# Interface edits in a minibinder against an N-acetyltransferase family protein

The target is an N-acetyltransferase family protein.

Target sequence: MTQGSVFIAENNGVVVGFANGGRERSGKYKSFDGELYSIYLLDEYQGMGFGKQLFMAVVEELKRLQFNSFLVLVLKDNQARSFYESMGARHVDSIEVDIAGKKLTELVYGWEHINGHI

Starting minibinder sequence: EEIEEEEVTEEEIEEVLAEYGYDYEELEGNLEAALEFRRENFPRLVALAEPRRREDVRAQLAILVAMLKSASSSGSGPRIRRLILRRR

The predicted pose of the binder on its target:
């Protein structure tokens, strides 16, 4: 069951980014209650704090759902890896995924104690 | 302090997508088609996390439709608001 609480970042009436999250859905990571499903920004609005604001909105949603841990999946070559590391994420796993016929490496980053560090 | 909420219905998503020549049911049922729709129509969006499950597609389409419909805001500076997706 997906309970889509979607957060939208706006600047002067223009939507500049969005994020959502919820319950961890794969069942493979029993130590992690929640999941950051998506986060997107318009490229010209990067480096202005919007990513952190969207991230924190999802974290607050996960806390309201009584979750104390969550993960995010990010492709190995995604520049957001450093963003997640700066927010205190720990590398948990690496998995192989098939996207459009190509095998890519996806990293699992996690936060084990969101009330303690975020 | 309350986060402002807005509702989006599947009917609204379907109507806007049709205006751009896209079939909501086709996109909603096909993750690759939905991702291609985003890349073609929102090339400046950068994914910090990109969903890979079919059940994520409806939320993604709701967001992209909200971006297409852009509305002016009376506030200045950044705001965070919640989007509520409602089924028919």
């Amino acid at each position: 069951m997906t309970q889509g609480s979607v957060f939208i970042a706006e600047n002067n009436g223009v939507v500049v980014g969005f994020a959502n999250g919820g319950r961890e859905r794969s069942g493979k990571y029993k130590s992690f209650d929640g999941e950051l499903y998506s986060i997107y920004l318009l490229d010209e609005y990067q480096g202005m704090g919007f990513g952190k604001q969207l991230f924190m909105a999802v974290v607050e949603e996960l806390k309201r759902l009584q979750f104390n841990s969550f993960l995010v999946l990010v492709l190995k070559d995604n520049q957001a890896r450093s963003f997640y590391e700066s927010m205190g994420a720990r590398h948990v796993d690496s998995i192989e995924v098939d996207i459009a016929g190509k095998k890519l490496t996806e990293l699992v980053y996690g936060w084990e104690h969101i009330n303690g560090h975020i | 302090e309350e986060i402002e909420e807005e509702e989006v219905t599947e009917e609204e998503i379907e109507e806007v997508l049709a205006e751009y020549g896209y079939d909501y049911e086709e996109l909603e049922g096909n993750l690759e088609a939905a991702l291609e729709f985003r890349r073609e129509n929102f090339p400046r969006l950068v994914a910090l996390a990109e969903p890979r499950r079919r059940e994520d597609v409806r939320a993604q389409l709701a967001i992209l439709v909200a971006m297409l419909k852009s509305a002016s805001s009376s506030g200045s500076g950044p705001r965070i608001r919640r989007l509520i997706l409602r089924r028919r």

All structures and binding changes described here are computational predictions rather than experimental observations.

## The second strand and fourth helix

The first design, V46R+L48F+A59N, comes out ahead of the starting binder in the prediction and becomes the template, the best design so far, on which new edits are made and judged. On the binder's second strand, Arg46 keeps the backbone pairing with target Leu41, turns valine's contact with target Asp43 into a salt bridge, and hydrogen bonds to target Gln79. Binder Phe48, like leucine, lies against target Ile39 and Ala80, but here touches Gln46 instead of Phe83. On the binder's fourth helix, Asn59 meets target Val6 more closely than alanine does. Charge pairing and fuller packing may both help, but no single edit can be credited.

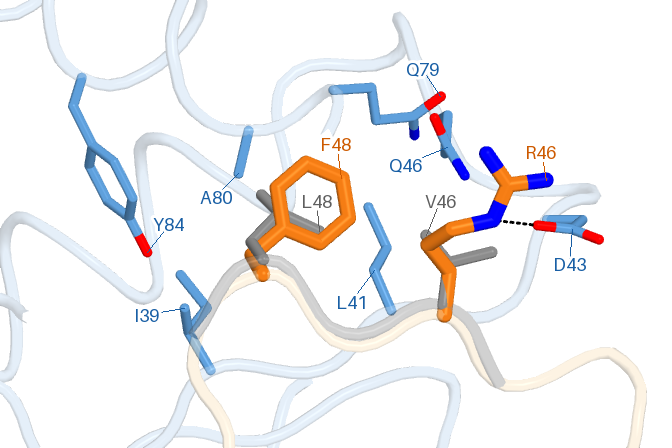
L48F and V46R near target Ile39, Asp43, Gln79 and Ala80, with old side chains in gray, new ones in orange and target residues in blue. Throughout, dashed lines are the polar contacts of just the one model drawn; some don't hold up in repeat predictions, and the text doesn't count them.

A66V is predicted to be tolerated, without gain, so the template stands. At this fourth-helix position, both alanine and valine only graze target Val15, suggesting that the added bulk finds little surface to cover.

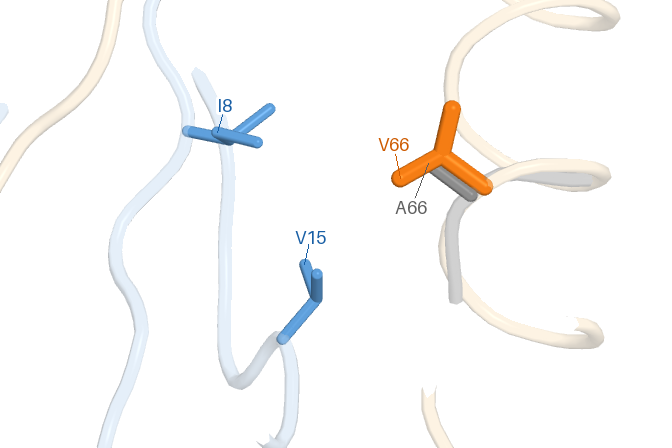
A66V beside target Ile8 and Val15.

Q60F is expected to enhance affinity and joins the template. Binder Gln60, also on the fourth helix, scarcely reaches target Tyr40, whereas phenylalanine rests against both Tyr40 and Phe18. A nonpolar ring probably suits this aromatic patch better than a polar amide.

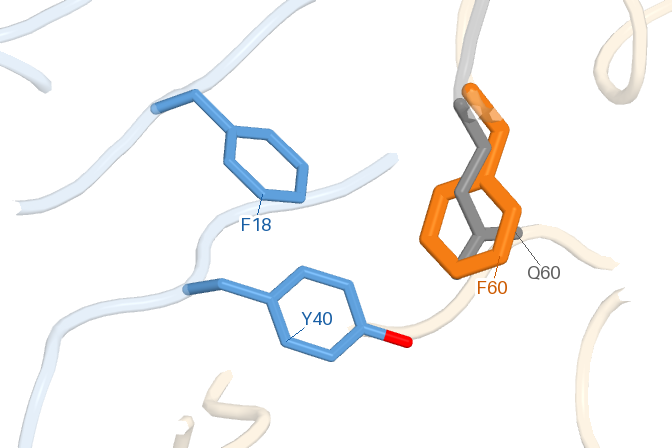
Q60F with target Phe18 and Tyr40.

S70L comes out behind in the prediction and is dropped. Farther along the helix, binder Ser70 contacts target Val14 and Val15 and hydrogen bonds to the latter's backbone. Leucine keeps only the packing against Val15, and a backbone bond between binder Gly75 and target Asn12 also disappears. Despite the hydrophobic neighbors, a small hydrogen-bonding side chain seems preferable.

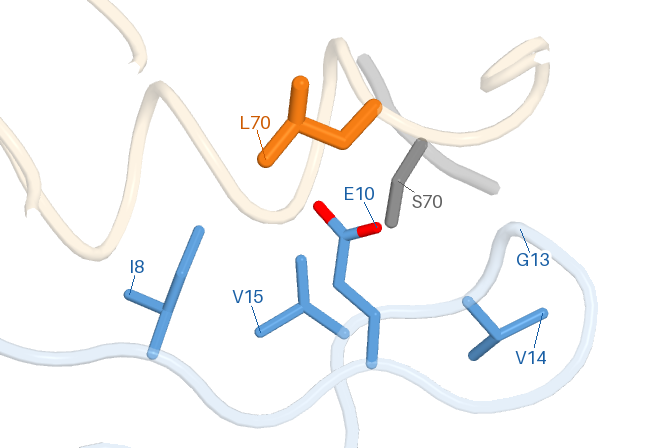
S70L near target Gly13, Val14 and Val15.

## The second strand and surrounding loops and helices

L45Y+E50K+G77L is predicted to be damaging and is not retained. On the second strand, binder Leu45 sits among target Phe18, Tyr40, Leu41 and Leu42; tyrosine gives up Phe18 while gaining a hydrogen bond to the target's Val15 backbone. In the binder's loops, Lys50 touches target Tyr40 without glutamate's hydrogen bond, and Leu77, like glycine, makes little contact. Either lost interaction could matter, though the edits cannot be separated.

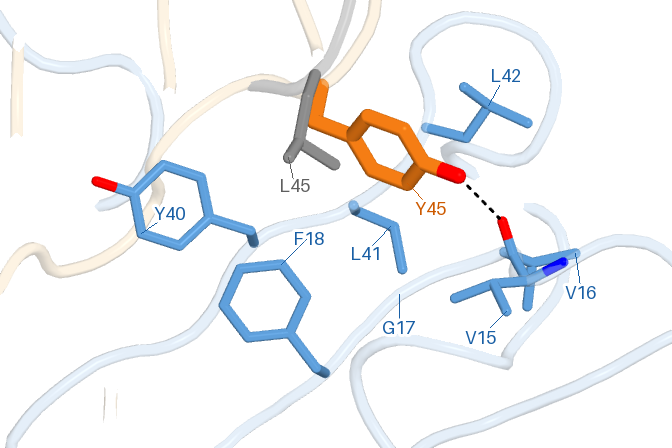
L45Y among target Val15, Phe18, Tyr40, Leu41 and Leu42.

With L31P, the design falls far behind in the prediction and is discarded. Neither residue makes a persistent target contact, so direct interactions do not explain the result. The position lies in the binder's third helix, which proline, lacking a backbone amide hydrogen, may disrupt.

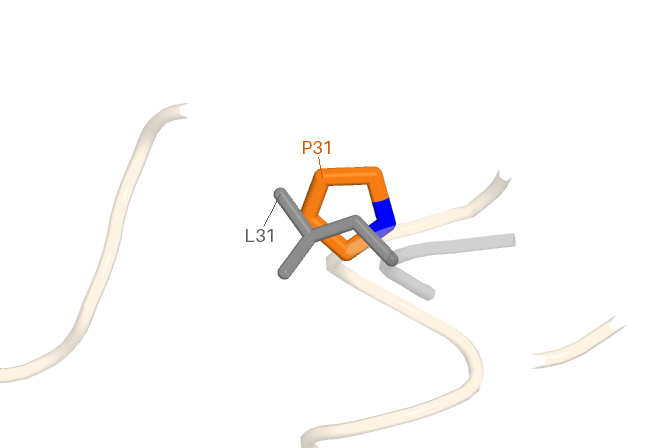
L31P, with no target residue close enough to be drawn.

R38V+A47Y+P78Q is expected to reduce affinity, leaving the template unchanged. Valine removes the contact between binder Arg38, on the third helix, and target Tyr40. On the second strand, binder Tyr47 merely repeats alanine's contact with target Tyr40 and backbone bond to Asn78. Binder Gln78 still meets target Phe50, but lacks proline's rigidity. The lost contact or a looser loop might account for the decline.

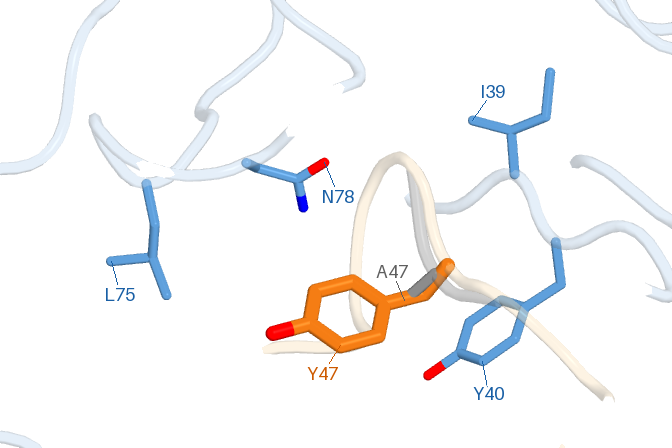
A47Y near target Tyr40, Leu75 and Asn78.

E55R is predicted to be damaging and is set aside. Binder Glu55, on the fourth helix, forms a salt bridge with target Arg25. Arginine still touches that residue but brings two positive charges together, so the likely cause is attraction turning into repulsion.

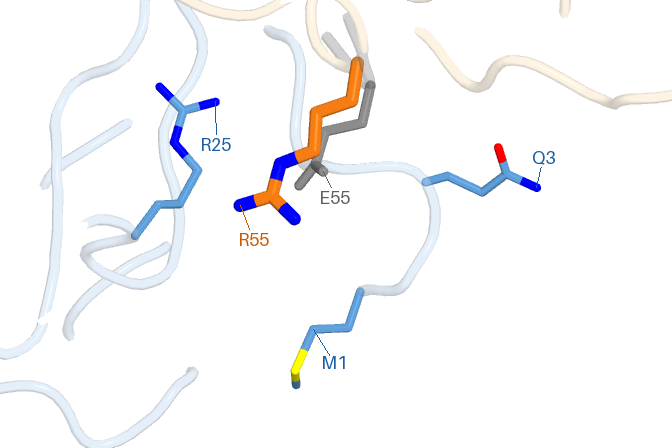
E55R with target Met1, Gln3 and Arg25.

The prediction puts A49I behind the template, and alanine stays. Isoleucine preserves the second strand's pairing with target Ile39 and adds contacts with target Val72 and Tyr84. However, neighboring binder Phe48 loses its backbone bond to target Tyr84 and the contact with Phe83 that it makes in the current template, while binder Glu50 loses its bond to target Tyr40. The branched side chain appears to gain packing by disturbing its neighbors.

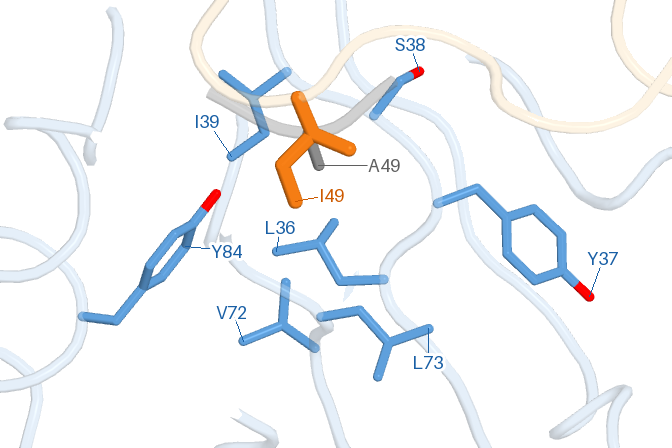
A49I among target Ser38, Ile39, Val72 and Tyr84.

L64I is expected to reduce affinity and is not carried forward. Binder Leu64 just brushes target Phe18, and isoleucine has no lasting contact. So small a difference explains little, although branching close to the backbone may also suit the fourth helix less well.

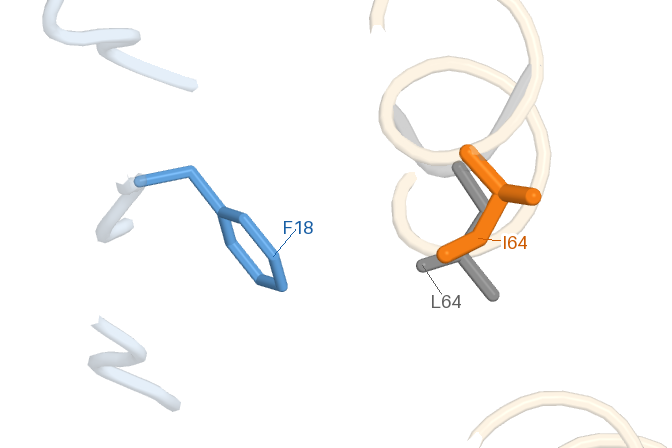
L64I beside target Phe18.

F48Q+E50M+E55S is predicted to be severely damaging and is rejected. Binder Gln48 retains the strand's backbone bonds but loses contact with target Gln46 and Phe83. Binder Met50 exchanges the hydrogen bond to target Tyr40 for contact with Ile99, and binder Ser55 cannot form the salt bridge to target Arg25. Aromatic packing, hydrogen bonding and charge pairing are lost together, so their shares are unknown.

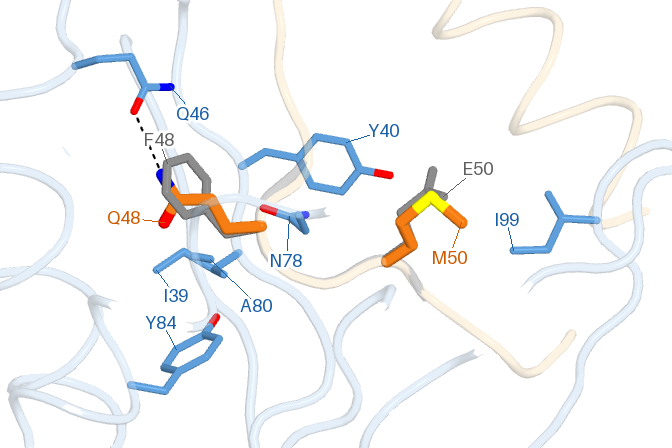
F48Q and E50M near target Ile39, Tyr40, Ala80 and Ile99.

L45A comes out behind in the prediction, so leucine remains. Alanine still touches target Leu42 but no longer reaches Phe18, Tyr40 or Leu41, and binder Arg46 loses its salt bridge to target Asp43. Leucine probably fits this hydrophobic site in both size and shape, which is also consistent with the earlier design containing tyrosine here.

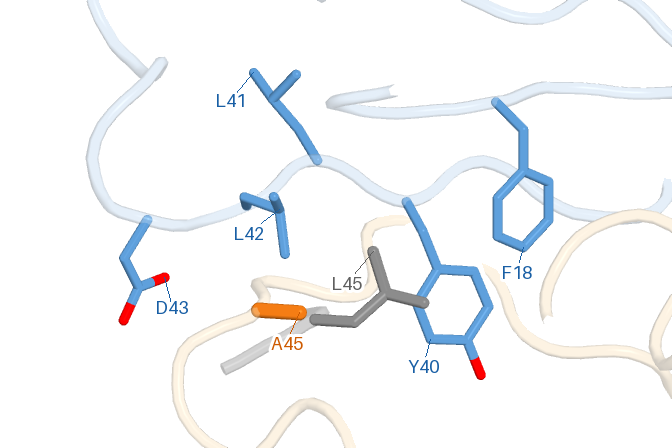
L45A among target Phe18, Tyr40, Leu41 and Leu42.

R46L draws level with the template in the prediction and is not adopted. Leucine keeps the backbone bond to target Leu41 and replaces the salt bridge with packing against target Asp43 and Gln46. The positive charge introduced in the first design therefore seems dispensable.

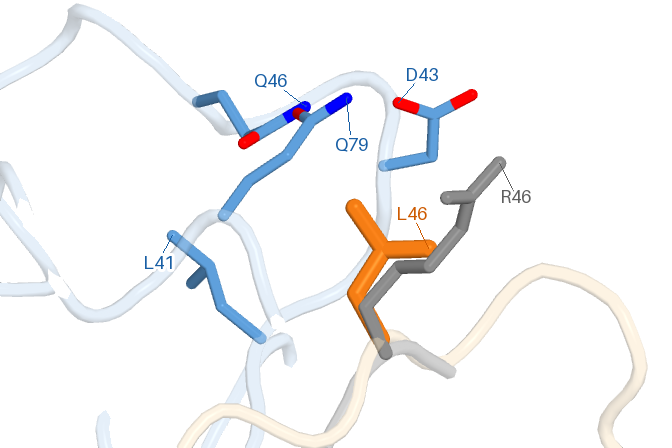
R46L with target Leu41, Asp43, Gln46 and Gln79.

## Contacts around the target's N-terminal strand

F48T+N59T+L83V is expected to reduce affinity sharply, and the template is kept. Binder Thr48 adds hydrogen bonds to target Ile39 and Tyr84 but gives up Gln46 and Phe83. Binder Thr59 still touches target Val6, while Val83, on the binder's third strand, keeps its backbone pairing and shifts its packing from target Val6 to Ile8. Both designs that remove binder Phe48 fall far behind, suggesting that a large hydrophobic side chain matters there, although neither isolates it.

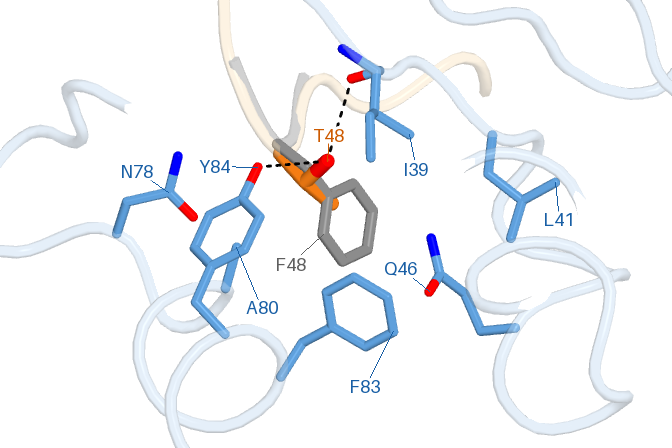
F48T near target Ile39, Gln46, Ala80, Phe83 and Tyr84.

I63G comes out far ahead in the prediction and enters the template. On the fourth helix, binder Ile63 lies against target Val6 and Phe18, which glycine hardly reaches. Its neighbors adjust: binder Leu64 now packs against target Phe18, and binder Asn59 leaves target Val6 to contact Gly4 and hydrogen bond to the Ser5 backbone. Removing bulk may let the helix settle more favorably, although glycine usually destabilizes helices and these contacts do not fully explain so large a gain.

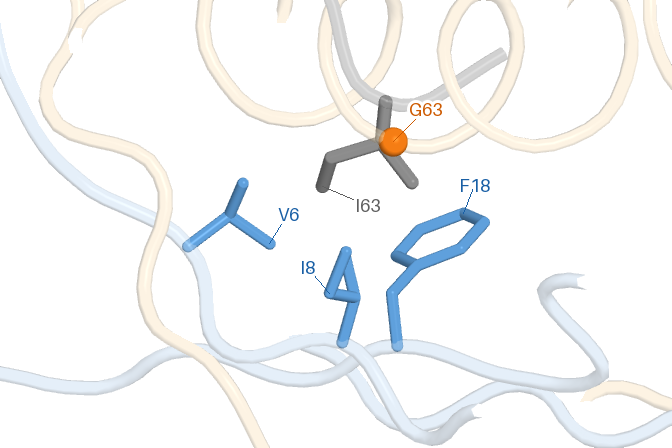
I63G beside target Val6, Ile8 and Phe18.

R87M is predicted to be tolerated but brings no advantage, so arginine stays. Both side chains touch target Gln3 from the binder's C-terminal loop, suggesting that this contact does not depend on charge.

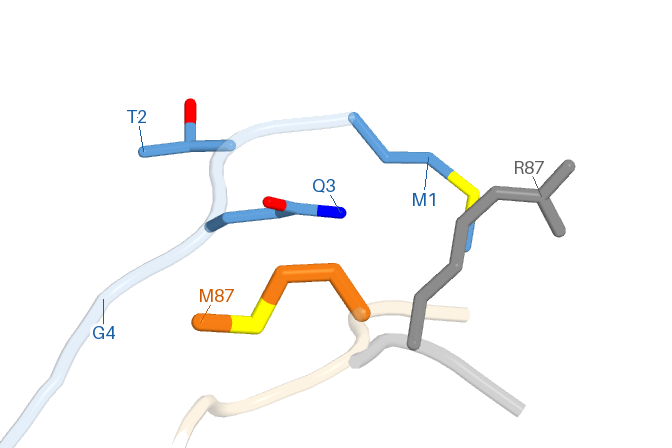
R87M near target Met1, Thr2, Gln3 and Gly4.

## The whole interface

The best design overall carries V46R+L48F+A59N+Q60F+I63G. It comes out far ahead of the starting binder in the prediction, with a confidently modelled interface.

Final minibinder sequence: EEIEEEEVTEEEIEEVLAEYGYDYEELEGNLEAALEFRRENFPRLRAFAEPRRREDVRNFLAGLVAMLKSASSSGSGPRIRRLILRRR

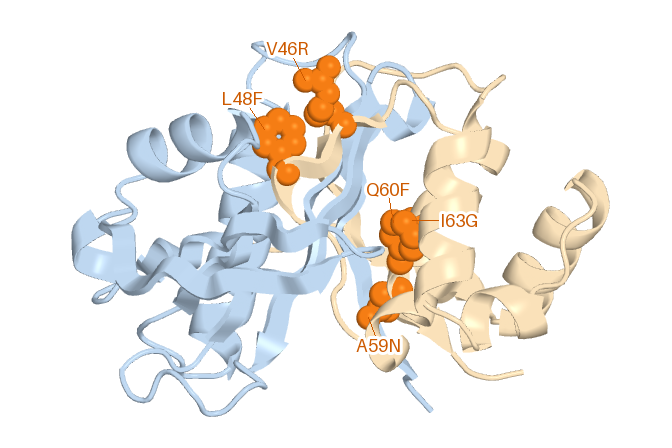
The final complex, with the target in pale blue, the binder in pale orange and side chains that differ from the start as orange spheres.

The predictions favor a binder that pairs with two target strands. Binder residues 46 to 49 run along target Ile39 to Leu41, while binder residues 79 to 85 follow target Gln3 to Glu10, with binder arginines forming salt bridges to target Glu10 and Glu61. In and beside the binder's second strand, the preferred side chains are leucine at 45 and a small alanine at 49, and probably a large hydrophobic residue at 48 and a hydrogen-bonding glutamate at 50. On the fourth helix, they are an acidic residue at 55 facing target Arg25, an aromatic ring at 60 against target Phe18 and Tyr40, glycine at 63, leucine at 64 and serine at 70. Binder positions 46, 66 and 87 tolerate the alternatives tested singly.

The predictions disfavor proline at binder position 31, positive charge at 55, truncation at 45 and hydrophobic bulk at 49, 63 or 70. Larger side chains appear to help where they reach available surface, as at 60, and to hurt where they disturb their neighbors' interactions.